Tuning a minibinder against a prophage peptidase

The target is a family S24 peptidase from prophage MuMc02 of Methylococcus capsulatus, possibly a single domain of it.

Target sequence: MKREYQPPPEVLALIRQKLQGEPQAAHAYPTKPGGLNGDKHLQRQPAVYSPDDYVALPLYDVRAAAGGGVVPDTENVVDFLHFKKAWLRTELRSSPDDLYLIYVDGESMEPTLCKGDVILVNHRDKFQGRDGGIYVLRLDGALLVKRLQRKMGGIIKVTSDNPVYEPFEVGAQDLDRADFSIIGRVVWAGRRM

Starting binder, 63 residues: SKYERKKRALKRFAKKAIKEGKSVGFLFSLLMHLMQNLDINDPEVKKLITIVLDEIERRIAAQ

Folding the sequences together gives this model.
């Protein structure tokens, strides 16, 4: 049976307060610094959660994301996943503003990525050419997920991790075509086991 | 402008999500997304966020 998440009432109250324009003091619990002789203040537990520490990133259905933009249309959002902003910045070296999620559809990146996997896309991180990373591409209006490698002469080798799929190459002249573009780098993947 | 187009798209999406009976969890995630992507000092945005917030609270109270 489906379990329904309920936000804590105090979180909802903070949001209402923020809408009223009142500046919200940081939720820093006071720690008495070096309280040698006069530490009689009530001890407070560290803050466990602050809404400002997390970002709700949109999850899109790839099949519905066949539009021409770098970011899929808002109507194609099917869910949201929450991430700690600090974790995104430190572990993935990504600004939350540059990120969204899509489902993997298809088998071309198996076993690395499987159908139904969720991938985090940094759409500001275009192909730099040195690391053999995984990217989301648009080719003839369709989104593809492929491994890219820069070759001599400005050629980009496009590889599927599934060997059933043949690699192909894209030259510098192809990068400016309206029917081909690099959308962003895949920086993380999650799989329900 | 890009911002005005994004605001209109998110307004439509939020109202549709409420009409379709999306879960409290979905609506809360949407609320967070609105606050992170729109200017909360914009009166239209304040009204939209209030609508979503009121719907969340209404559903919690109805349990």
């Amino acid at each position: 049976m489906k379990r329904e998440y309920q936000p804590p009432p105090e979180v909802l109250a903070l949001i209402r307060q923020k809408l009223q324009g009142e500046p919200q003091a940081a939720h820093a619990y006071p720690t008495k610094p070096g309280g040698l002789n006069g530490d009689k203040h009530l001890q407070r537990q560290p803050a466990v959660y602050s809404p400002d520490d997390y970002v709700a990133l949109p999850l899109y259905d790839v099949r519905a994301a066949a539009g021409g933009g770098v970011v899929p249309d808002t109507e194609n959002v099917v869910d949201f996943l929450h991430f700690k902003k600090a974790w995104l910045r430190t572990e993935l070296r990504s600004s939350p503003d540059d990120l969204y999620l899509i489902y993997v559809d298809g088998e071309s990146m198996e076993p690395t990525l499987c159908k139904g996997d969720v991938i985090l896309v940094n759409h500001r991180d275009k192909f730099q050419g040195r690391d053999g990373g995984i990217y989301v591409l648009r080719l003839d209006g369709a989104l593809l997920v492929k491994r890219l490698q820069r070759k001599m002469g400005g050629i980009i080798k496009v590889t599927s991790d599934n060997p059933v799929y043949e690699p192909f190459e894209v030259g510098a002249q192809d990068l400016d075509r309206a029917d081909f573009s690099i959308i962003g780098r895949v920086v993380w993947a999650g799989r329900r086991m | 402008s890009k911002y005005e187009r994004k605001k209109r798209a998110l307004k439509r999406f939020a109202k549709k999500a409420i009409k379709e009976g999306k879960s409290v969890g979905f609506l809360f995630s949407l609320l967070m997304h609105l606050m992170q992507n729109l200017d909360i000092n914009d009166p239209e945005v304040k009204k939209l966020i209030t609508i979503v917030l009121d719907e969340i609270e209404r559903r919690i109270a109805a349990q």

The site spans the target's early loop, a helix carrying Leu12 to Leu19, and strands carrying Tyr54 to Pro58 and Val78 to His82. Every structure and effect here comes from a computer prediction, not a measurement. Each mutant is compared with the baseline, the best design up to that point.

1. Problem: Ser29, in the binder's second helix, rests on target Phe80 and His82 and hydrogen-bonds to the latter. Does S29G compromise recognition? Solution: No, predicted recognition improves, and this mutant becomes the baseline. Glycine only grazes the target, but binder Phe13, Phe26 and Phe28 gain contacts with target Glu75, Val78 and His82, respectively. Removing the side chain may let the helix settle closer.

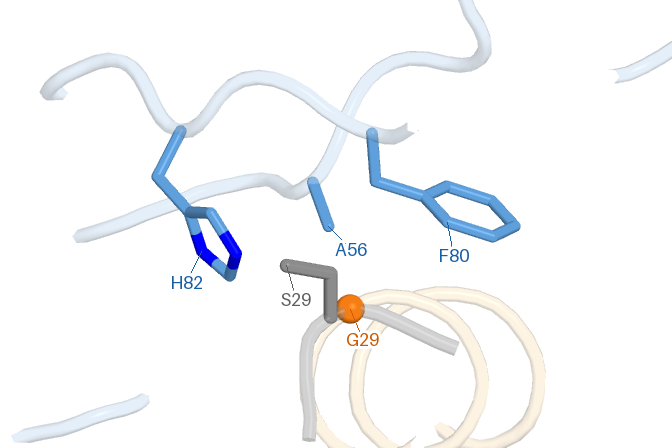
S29G beside target Ala56, Phe80 and His82, with the old side chain gray, the new orange and target residues blue. These views use one predicted model apiece and draw its polar contacts as dashes; some don't hold up in repeat predictions, and the text doesn't count them.

2. Problem: Lys46, in the binder's third helix, hydrogen-bonds to the backbone of target Leu19. True or false: K46R would boost affinity. Solution: False; predicted affinity stays level. Arginine also reaches the backbone of target Lys18, but binder Phe28 loses target Tyr5, so gains and losses may cancel.

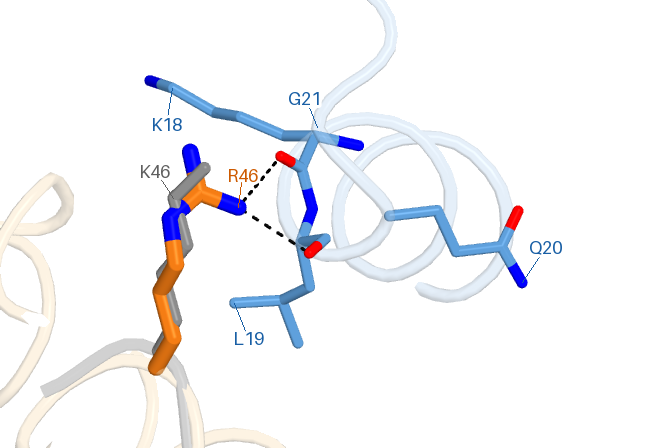
K46R with target Lys18, Leu19, Gln20 and Gly21.

3. Problem: Leu30, in the binder's second helix, lies against target Phe80. How does L30D affect the bound state? Solution: It is predicted to be severely destabilised, with no reliable placement of the binder. Burying a charge against an aromatic ring is probably too costly.

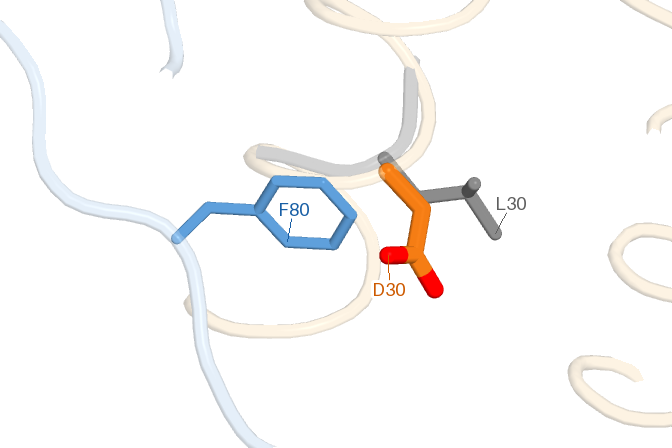
L30D overlaid on the earlier design's pose, with target Phe80.

4. Problem: Phe26, in the same binder helix, covers target Val78, Asp79 and Phe80. Does F26R confer improved recognition? Solution: No, predicted recognition worsens sharply, and no convincing arrangement emerges. Arginine could in principle pair with Asp79, but the ring's broad nonpolar face seems to matter more.

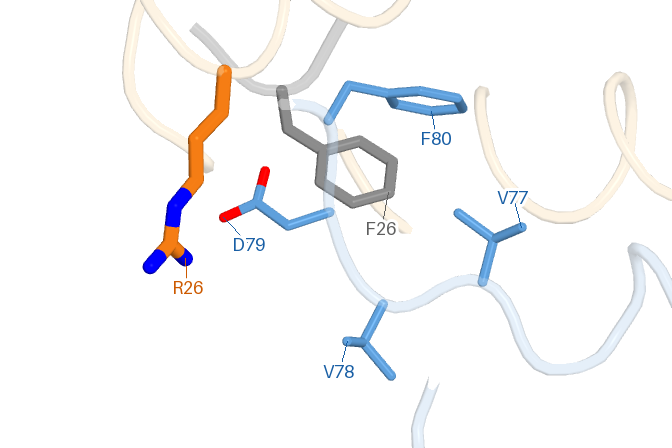
F26R with target Val77, Val78, Asp79 and Phe80.

5. Problem: Leu10, in the binder's first helix, just brushes target Thr74. What's the predicted effect of L10M on binding? Solution: Neutral. Methionine makes equally faint contact, so exchanging nonpolar side chains here probably changes little.

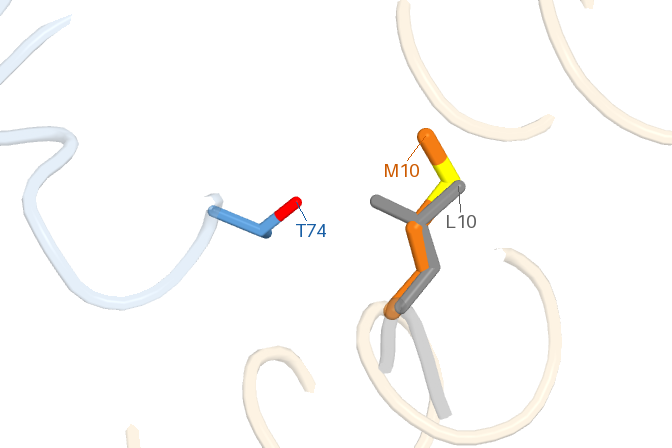
L10M with target Thr74.

6. Problem: Glu57, in the binder's third helix, forms a salt bridge with target Arg16. Is E57R enhancing, neutral or detrimental for affinity? Solution: Neutral, in the prediction, although positive charges now sit close together. Binder Asp54 still pairs with Arg16, which may cushion the reversal.

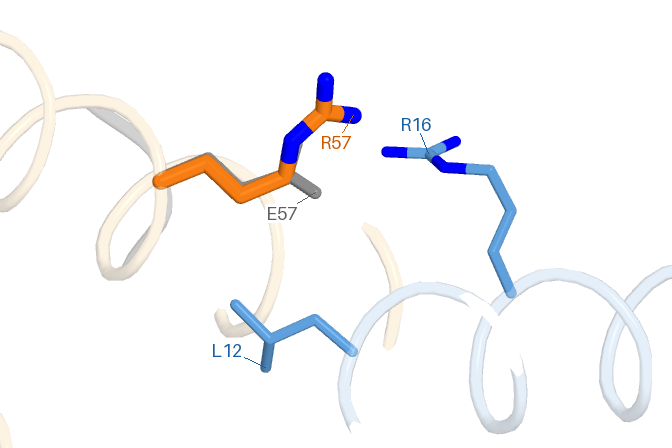
E57R with target Leu12 and Arg16.

7. Problem: The binder's last residue, Gln63, hydrogen-bonds to target Gln6. Does Q63N compromise recognition? Solution: No, predicted recognition is unaffected. The shorter asparagine only skims target Glu4 and Gln6, suggesting that a bond at the chain's end contributes little.

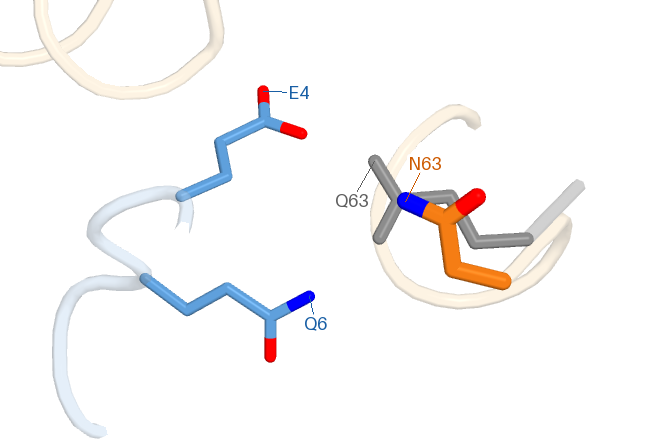
Q63N with target Glu4 and Gln6.

8. Problem: Binder Leu30 sits against target Phe80. True or false: L30I would boost affinity. Solution: False; computed affinity holds steady. Isoleucine keeps the contact that aspartate could not, so nonpolar character appears more important than exact branching.

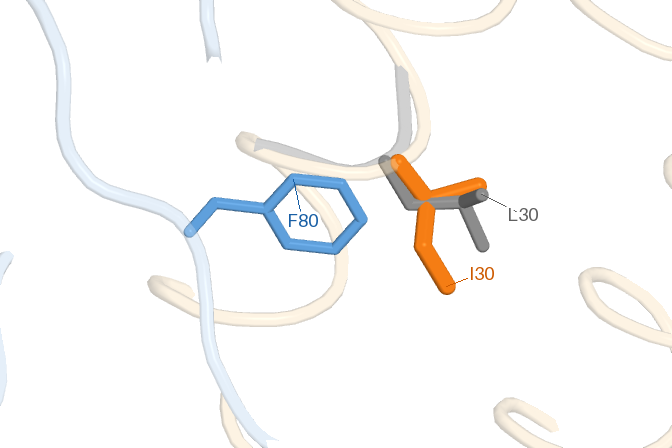
L30I with target Phe80.

9. Problem: Ile40, in a binder loop, leans on target Lys18. How would you characterise the impact of I40R on the bound state? Solution: The modelled state is about as stable as before. Arginine hardly reaches Lys18 or Leu19, and binder Lys46 trades its hydrogen bond to target Leu19 for packing. This edge seems forgiving.

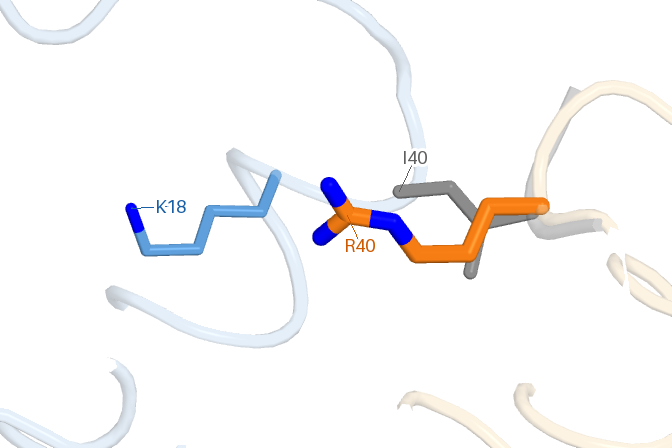
I40R with target Lys18.

10. Problem: Binder Gln63 makes its terminal hydrogen bond to target Gln6. Does Q63L confer improved recognition? Solution: No; the prediction is essentially unchanged. Leucine rests against Gln6 without bonding, again suggesting that the bond is dispensable.

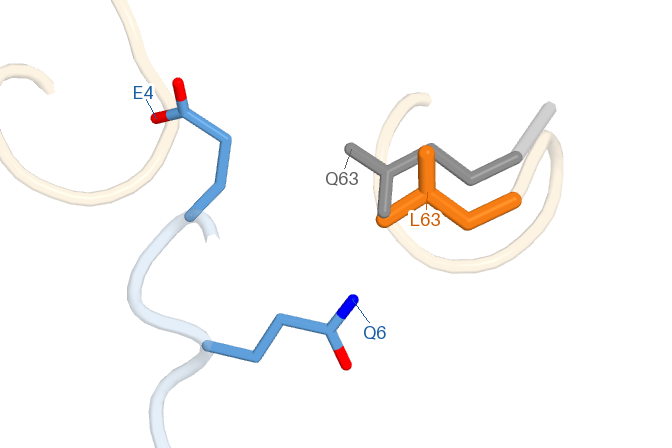
Q63L with target Glu4 and Gln6.

11. Problem: Met32, in the binder's second helix, nestles against target Pro51 and His82. What is M32S predicted to do to binding? Solution: Negative. Serine hydrogen-bonds to His82 but gives up the packing against both rings. A small polar group probably cannot make up for that lost nonpolar bulk.

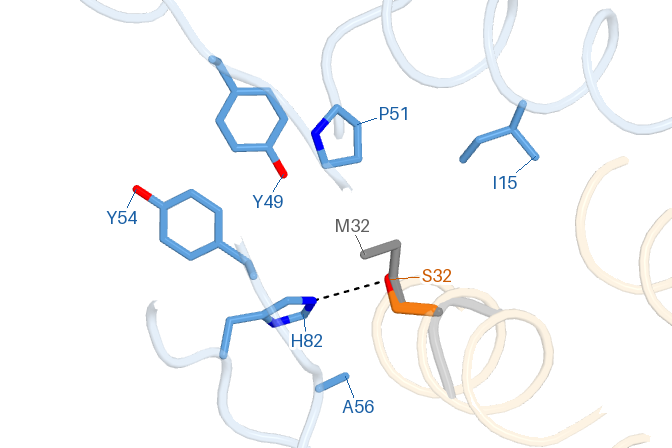
M32S with nearby target residues, including Pro51, Tyr54 and His82.

12. Problem: Ile49, in the binder's third helix, meets target Leu19. Classify the effect of I49A on affinity: enhancing, neutral or detrimental? Solution: The predicted effect is enhancing, and I49A joins S29G in the baseline. Alanine still touches Leu19, and binder Met35 now reaches it too. The smaller side chain may let Leu19 fit more snugly between the binder's helices.

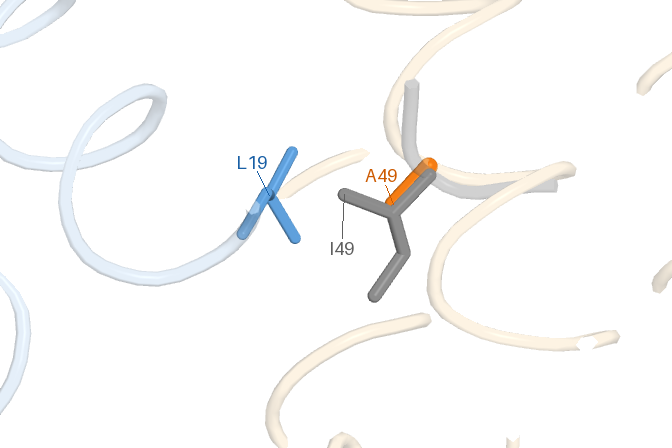
I49A with target Leu19.

13. Problem: Ile56, further along that binder helix, contacts target Leu12. Does I56V compromise recognition? Solution: No, modelled recognition holds. Valine keeps the Leu12 contact and binder Ile60 picks up target Pro7, so the missing carbon seems unimportant.

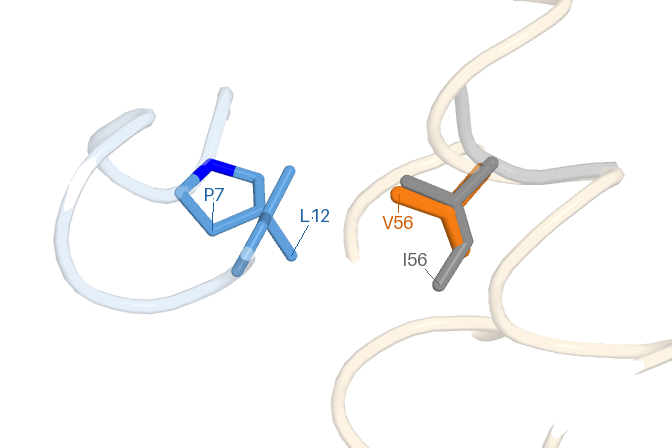
I56V with target Pro7 and Leu12.

14. Problem: Phe13, in the binder's first helix, spans target Thr74, Glu75, Val77 and Phe80. True or false: F13L would boost affinity. Solution: False; expected affinity stays level. Leucine retains only Thr74 and Val77, but binder Ala9 gains Thr74 and binder Phe26 gains Val77, perhaps compensating.

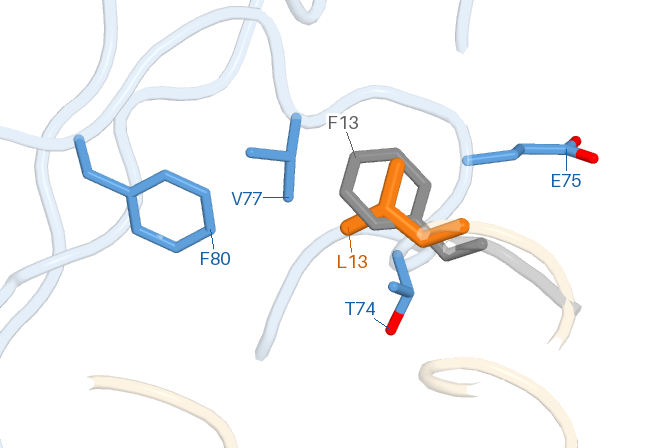
F13L with target Thr74, Glu75, Val77 and Phe80.

15. Problem: Gln36, in the binder's second helix, hydrogen-bonds to the backbone of target Tyr54 and Ala56 and touches Val55. What does Q36V do to the bound state? Solution: The predicted complex is greatly destabilised. Valine keeps the Val55 contact but has no amide to bond with the strand, which likely explains the loss.

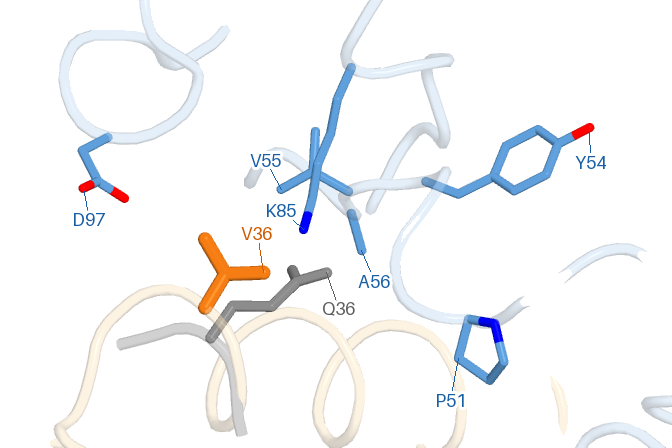
Q36V with nearby target residues, including Tyr54, Val55 and Ala56.

16. Problem: Binder Phe26 lies across target Val78, Asp79 and Phe80. Does F26S confer improved recognition? Solution: No, computed recognition falls steeply. Serine hydrogen-bonds to Asp79 but loses the ring's packing, and binder Phe13 and Met32 lose target Thr74 and His82, respectively. As with arginine, polarity seems a poor substitute for nonpolar coverage.

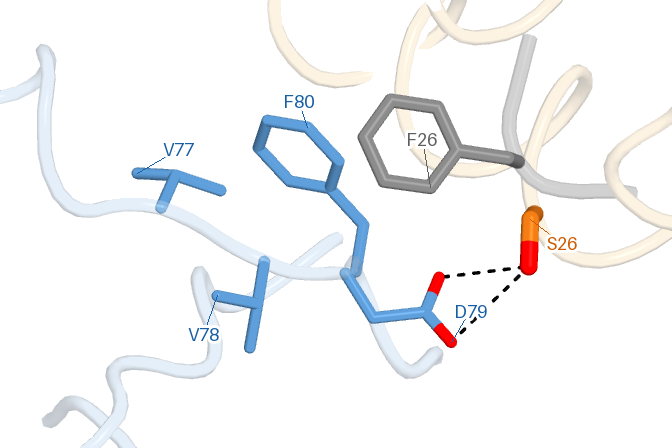
F26S with target Val77, Val78, Asp79 and Phe80.

17. Problem: His33, in the binder's second helix, hydrogen-bonds to the backbone of target Ala56 and presses on Pro58 and Phe80. What's the predicted effect of H33Y on binding? Solution: Neutral. Tyrosine drops the bond but keeps the packing, suggesting that a ring is sufficient here.

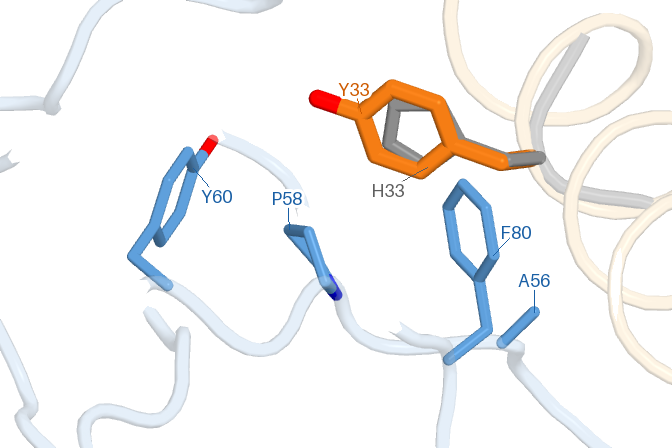
H33Y with target Ala56, Pro58, Tyr60 and Phe80.

18. Problem: Binder Leu30 abuts target Phe80. Classify the effect of L30K on affinity: enhancing, neutral or detrimental? Solution: Strongly detrimental, by prediction. Lysine finds no lasting partner, and binder Phe13 comes away from target Thr74, Val77 and Phe80. Charge of either sign appears to disrupt this patch.

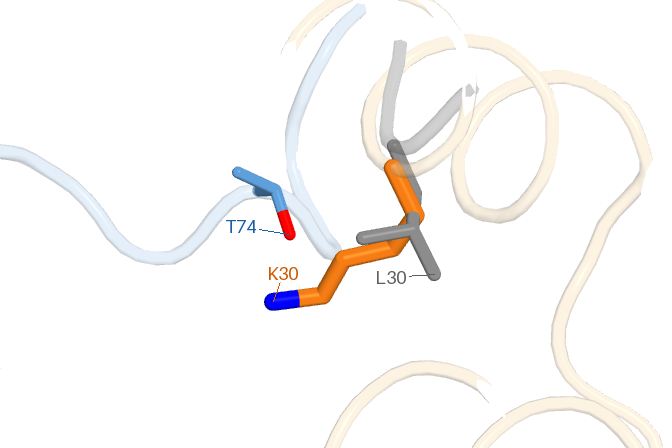
L30K with target Thr74, the earlier binder overlaid on the new pose.

The best design overall carries S29G and I49A. Its interface is modelled with confidence, and its predicted binding is far better than the starting binder's.

Final binder: SKYERKKRALKRFAKKAIKEGKSVGFLFGLLMHLMQNLDINDPEVKKLATIVLDEIERRIAAQ

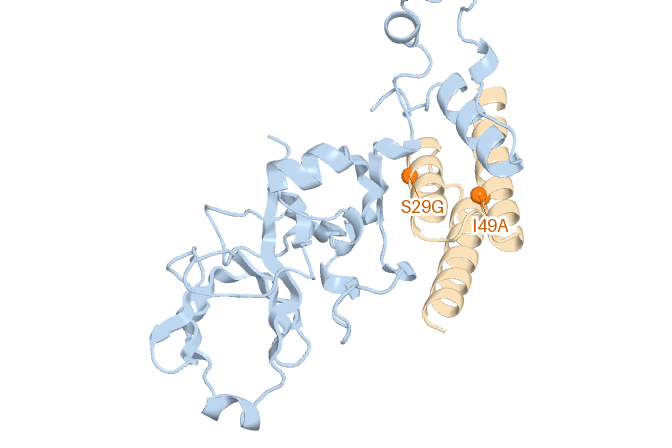
The final complex, with the target pale blue, the binder pale orange and side chains that differ from the start as orange spheres.

So what does this target want? The predictions favor an interface built on the binder's second helix. They call for phenylalanine at 26 and leucine or isoleucine at 30 around target Phe80, nonpolar bulk such as methionine at 32 against target Pro51 and His82, and glutamine at 36 to bond with the target's strand backbone. Either histidine or tyrosine serves at 33.

They also favor small residues at two binder positions, glycine at 29 and alanine at 49, where neighbours gain contacts as the side chain shrinks. Positions 10, 13, 40, 46, 56, 57 and 63 tolerate the mutations tried without a clear gain. The changes to avoid are charge at 26 or 30, a small polar residue at 26 or 32, and loss of the hydrogen-bonding side chain at 36.